Side-chain swaps in a minibinder against a cyclin domain protein

The target is a cyclin N-terminal domain-containing protein from Opisthokonta, possibly a single domain of it.

Target sequence: MNHSPSSHRLRSFLSLSIPDTFTVDRICRCIYRGQLSLYTIFTAKHIYDKALQRINFDETLKHHRKLVENHYLVFISCVIIASKVYMDLSYTNISWTEICHFPVVHLNRTERLVLRIIDYDVIVPFPILEQISISYGCSRKHQKKNEERCGVFRRFFSRILSPFMCMS

The site combines two stretches of the target, each running from a helix into a loop. One holds V85, Y86 and the acidic D88. The other holds R112, R116, the acidic D119 and a largely hydrophobic group made of L115, Y120, V122 and I123.

Starting binder, 75 residues: PFNDERVRRILAALGGLSDERIEEVVKVVKKAAASRDVEEVRRVLRKELGKDPDLSEEKIKRAIRYIVLYLENMD

From binder helix 1, R6 and R9 form salt bridges with target D119. From helix 4, K61 and R65 pair with target D88, R62 rests against Y86, and Y66, L69, Y70 and N73 cover the hydrophobic group.

All binding outcomes come from assessing predicted interfaces, so structures and outcomes alike are computed, not measured. Each variant is made from, and compared with, the best design so far, called the reference. Swaps always name binder residues.

1. K61L comes out behind in the prediction. In the reference, this helix 4 lysine forms a salt bridge with target D88. Leucine has no charge to offer the carboxylate, which may be why the variant cannot be placed reliably on the target. K61 stays.

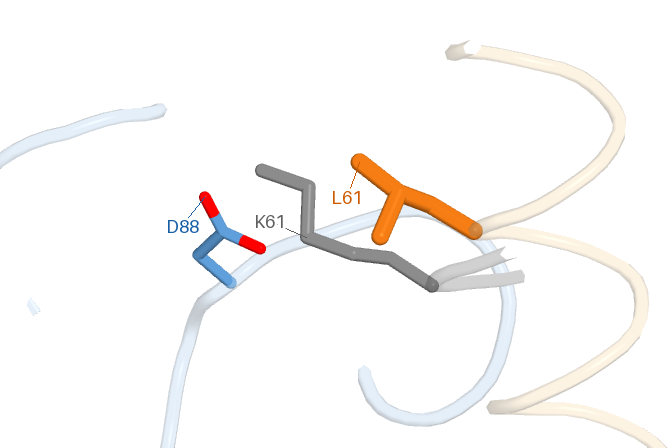
K61L beside target D88, with the old side chain in gray, the new one in orange and the target in blue. Dashes in these pictures mark polar contacts in a single prediction; a bond that most other predictions lack is treated as absent in the text.

2. Y70M+D75S is computed to be strongly unfavorable. Binder Y70, in helix 4, lies against target Y120, while the terminal D75 only grazes target R112 and R116. The variant has no dependable binding mode. Losing the ring contact or the acid near two arginines could matter, but the effects cannot be separated, and both swaps are dropped.

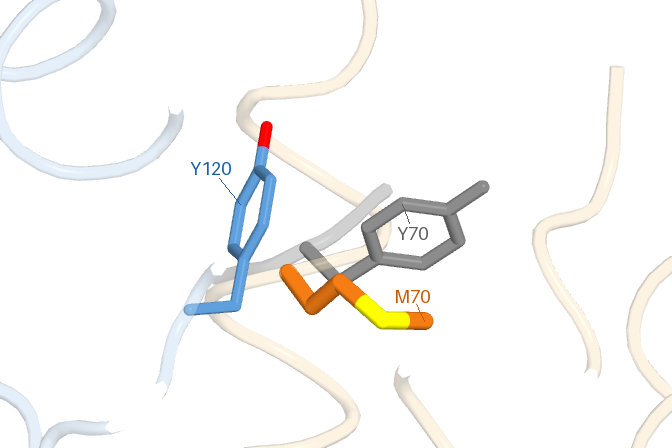
Y70M with target Y120.

3. R62W is expected to reduce affinity. The helix 4 arginine rests against target Y86, and with tryptophan the binder's placement becomes uncertain. A rigid, bulky indole may fit this spot less well than a flexible, charged chain. The reference is unchanged.

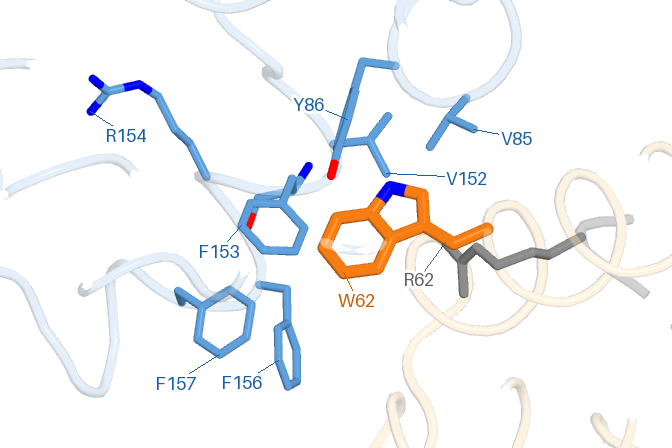
R62W with target V85, Y86 and nearby residues including F153, F156 and F157.

4. Y70L is predicted to be harmful. It removes the tyrosine that meets target Y120, and no convincing complex emerges. Leucine, like the earlier methionine, is hydrophobic but lacks a ring, suggesting that this contact prefers a flat aromatic surface. Y70 is retained.

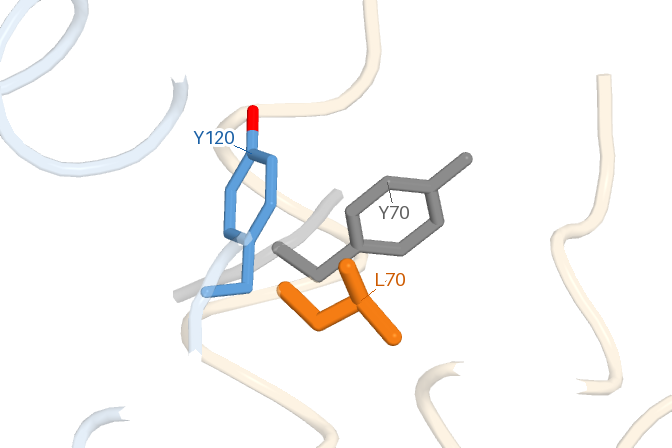
Y70L with target Y120.

5. K61V is computed to be unfavorable. The lysine that pairs with target D88 is again removed, and the bound arrangement is again uncertain. Valine is also a poor helix former, but leucine suits helices and fell behind too, so trading a charge for a hydrophobic group is the likelier shared cause. The starting design remains the reference.

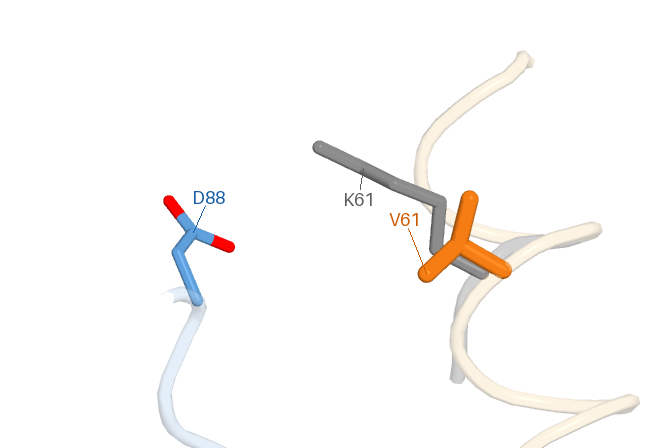
K61V with target D88.

6. D54G comes out ahead in the prediction. Neither residue at this loop position keeps a steady contact with the target, although elsewhere binder E72 gains a backbone hydrogen bond to target R112. Glycine might let the loop relax and helix 4 settle differently, but local contacts do not explain the gain. This variant becomes the reference.

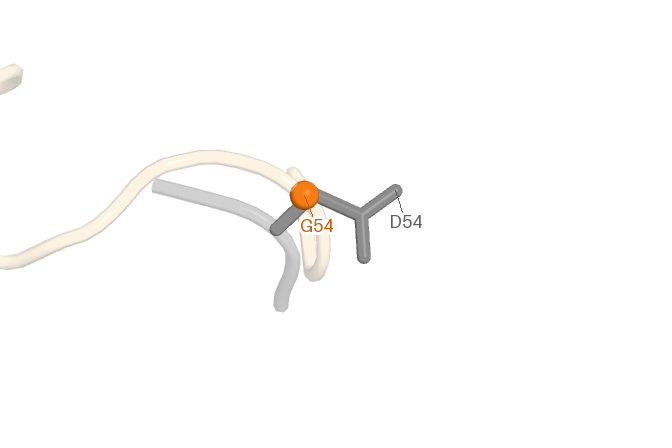
D54G, with no target residue close enough to draw.

7. Y66F is predicted to be harmless, with no clear gain. The helix 4 tyrosine touches target Y120, V122 and I123 and hydrogen bonds to the Y120 backbone. Phenylalanine loses that bond but preserves the packing, so the ring appears to matter more than the hydroxyl. The reference stays as it is.

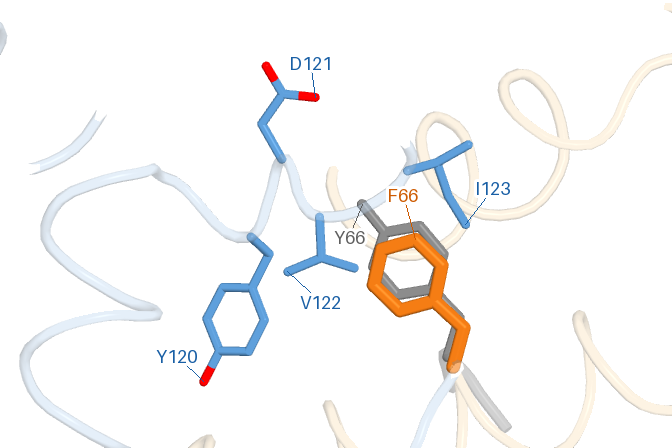
Y66F with target Y120, D121, V122 and I123.

8. K31R+N73D comes out far behind in the prediction. Binder K31, in helix 2, has no lasting target contact. N73, in helix 4, sits against target L115 and Y120 and makes backbone hydrogen bonds to R112 and Y120. The variant finds no reliable placement. Partly burying a carboxylate there could be costly, though neither swap is tested alone. Both are discarded.

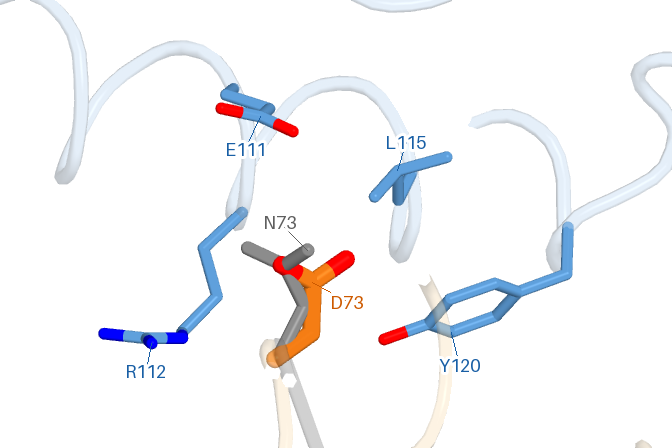
N73D, laid onto the earlier design's pose, with target E111, R112, L115 and Y120.

9. E72K+M74F is expected to reduce affinity sharply. Binder E72, in helix 4, has a backbone hydrogen bond to target R112, and M74, in the following loop, only brushes target Y120. With both swaps the complex is poorly defined. A positive charge near R112 or a bulky ring near Y120 could interfere, but the contacts do not settle the cause. Neither swap is kept.

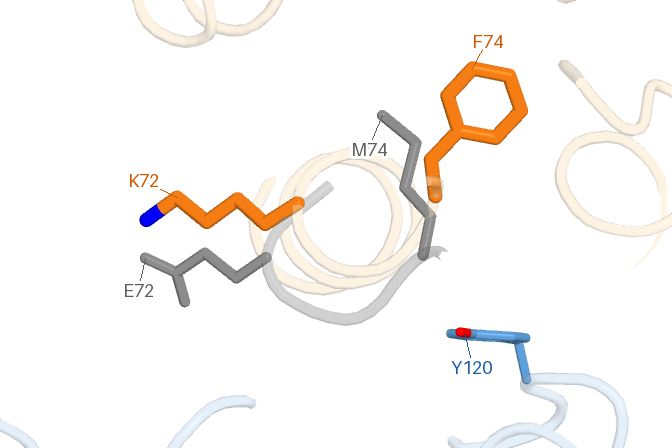
E72K+M74F with target Y120.

10. R9V is predicted to be very harmful. The helix 1 arginine forms a salt bridge with target D119, which a short, neutral valine cannot replace. The binder loses its well-defined position, suggesting that this pair anchors helix 1, although valine may also weaken the helix itself. R9 stays.

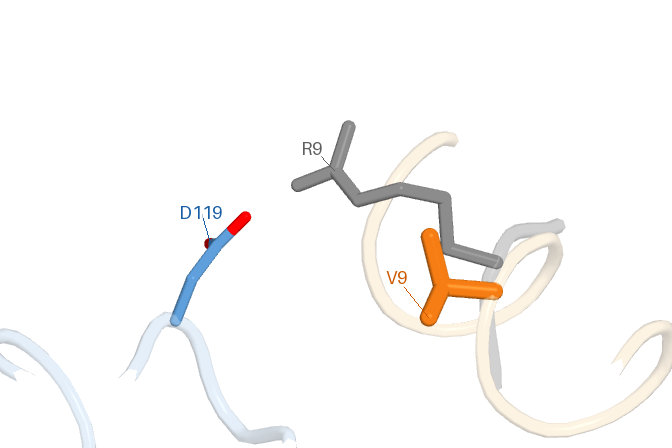
R9V, laid onto the earlier design's pose, with target D119.

11. Y66F+N73T is computed to be favorable. Binder F66 again keeps its packing and gives up its hydrogen bond. T73 retains the backbone hydrogen bonds to target R112 and Y120, adds one to R116, and makes a further hydrogen bond to Y120. It now nestles against R112 and L115, while binder K59 and R62 gain contact with target M167. Since Y66F alone was neutral, the small, polar threonine probably supplies the gain, perhaps with help from F66. Both swaps enter the reference.

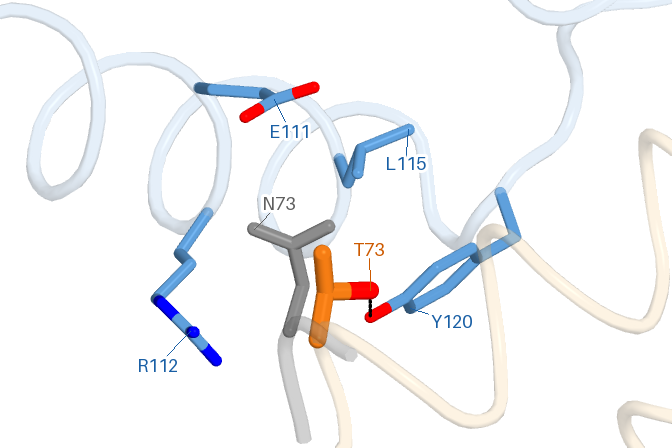
N73T with target E111, R112, L115 and Y120.

12. E58H comes out level in the prediction. The helix 4 glutamate touches target P163 and M167, whereas histidine has no steady partner. Also lost are binder K61's salt bridge to D88, R62's contact with M167 and R65's hydrogen bond to the V85 backbone. The contacts do not explain why this costs so little, and they caution against reading K61's value as its salt bridge alone. The swap is not adopted.

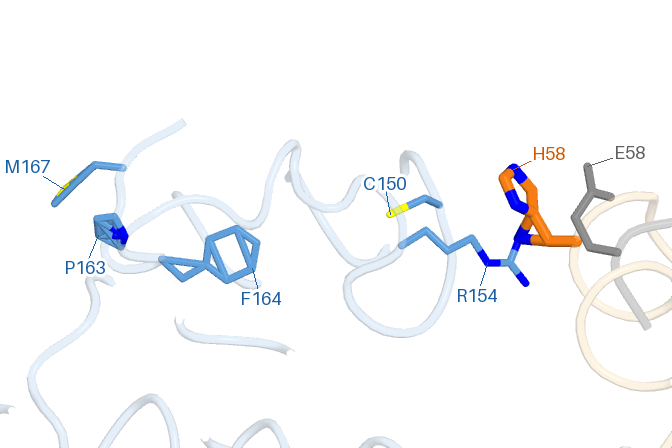
E58H with target C150, R154, P163, F164 and M167.

13. I10M is expected to enhance affinity greatly. Isoleucine at this helix 1 position makes no steady target contact, but methionine reaches target I123. Binder R6 and R9 gain packing against D119 and D121, respectively, while K59 leaves M167 and F66 leaves I123. The longer, unbranched side chain plausibly ties helix 1 into the hydrophobic patch. This variant is the new reference.

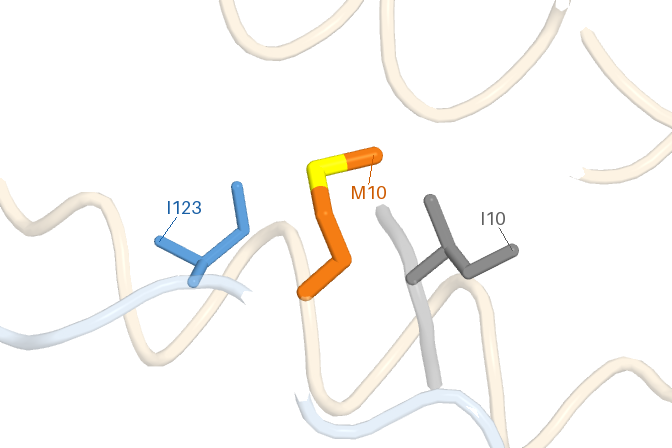
I10M with target I123.

14. R65F is computed to be highly unfavorable. The helix 4 arginine lies along target K84 and V85, hydrogen bonds to the backbones of V85 and M87, and forms a salt bridge with D88. Phenylalanine can supply none of those polar bonds, which probably explains the lack of a credible bound arrangement. R65 is retained.

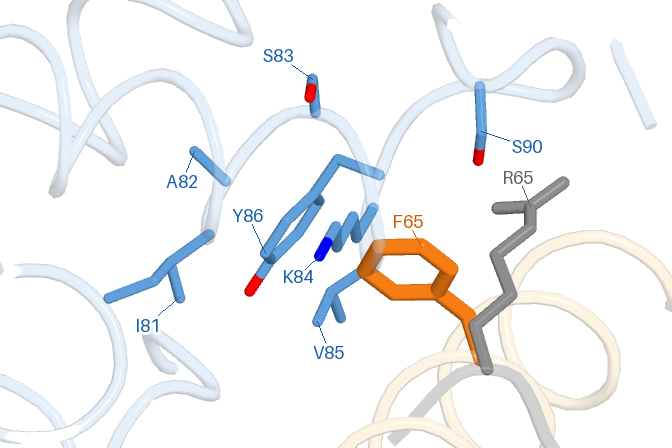
R65F, laid onto the earlier design's pose, with target residues including I81, K84, V85 and Y86.

15. R6I is predicted to be harmless but brings no advantage. The helix 1 arginine touches target D119 and Y120 and pairs with the D119 charge, whereas isoleucine keeps only the Y120 contact. Binder R65 gains contact with M87, and R9 loses contact with D121. The R6 salt bridge seems dispensable, perhaps because R9 still engages D119. The reference keeps R6.

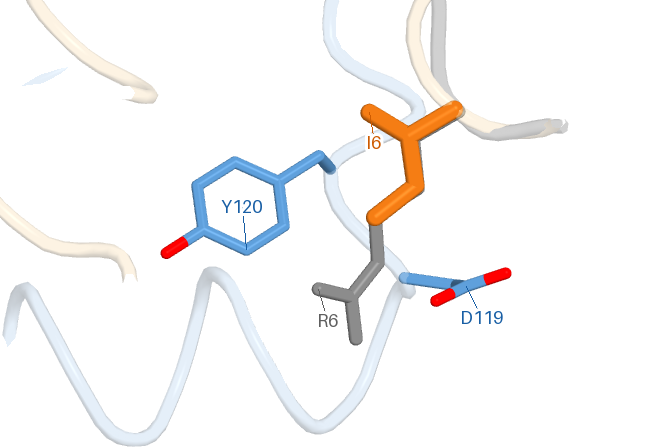
R6I with target D119 and Y120.

16. E5R is expected to leave affinity about the same. The helix 1 glutamate has no stable target partner, while arginine adds a salt bridge to target D119. With binder R6 and R9 already at that carboxylate, another positive charge may have little to add. The swap is set aside.

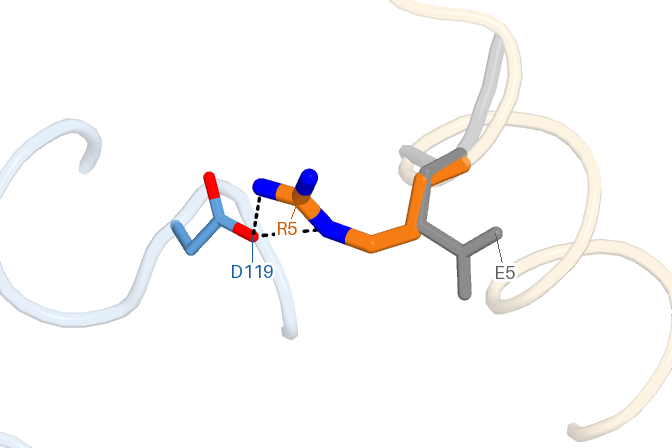
E5R with target D119.

17. E72R is computed to be neutral. The backbone hydrogen bond from this helix 4 position to target R112 survives the charge reversal, and binder F66 regains contact with I123. This tolerance hints that positive charge alone was not the trouble in variant 9, although both the side chain and the reference differ. E72 stays.

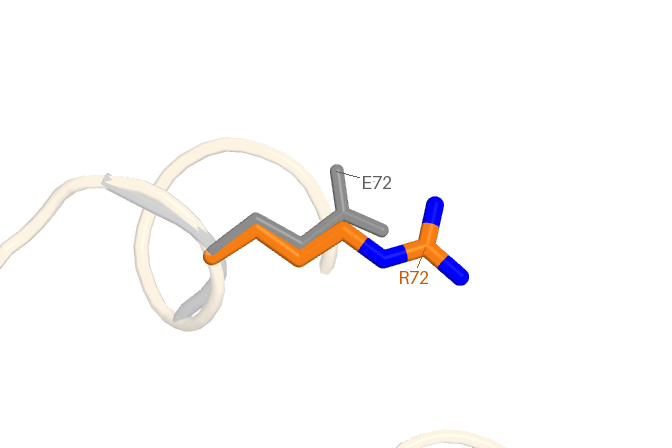
E72R, with no target residue close enough to draw.

The best design is variant 13, which carries I10M+D54G+Y66F+N73T. It comes out far ahead of the start in the prediction, with a confidently modelled interface.

Final sequence: PFNDERVRRMLAALGGLSDERIEEVVKVVKKAAASRDVEEVRRVLRKELGKDPGLSEEKIKRAIRFIVLYLETMD

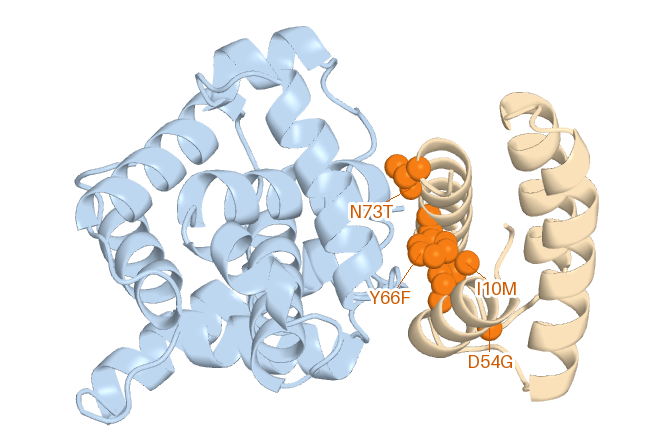
The whole final complex, with the target in pale blue, the binder in pale orange and side chains that differ from the start as orange spheres.

The predictions favor a binder that covers the target's hydrophobic patch and holds the acids on either side with arginines, R9 for target D119 and R65 for D88 and the nearby backbone. Beside R65, they prefer K61 and R62 to the hydrophobic replacements tried. Over the patch, they favor a long, flexible methionine at binder position 10 to reach target I123, aromatic rings at 66 and 70 against Y120, and a small, polar threonine at 73. Binder L69 covers target L115 but was never varied, and glycine is favored at loop position 54, away from the interface.

Binder positions 5, 6, 58 and 72 each tolerate a swap, and extra positive charge around target D119 brings no predicted gain. The changes to avoid are hydrophobic replacements of R9, K61, R62 or R65 and loss of the ring at 70. Aspartate at 73 and phenylalanine at 74 are also suspect, though each was seen only alongside another swap.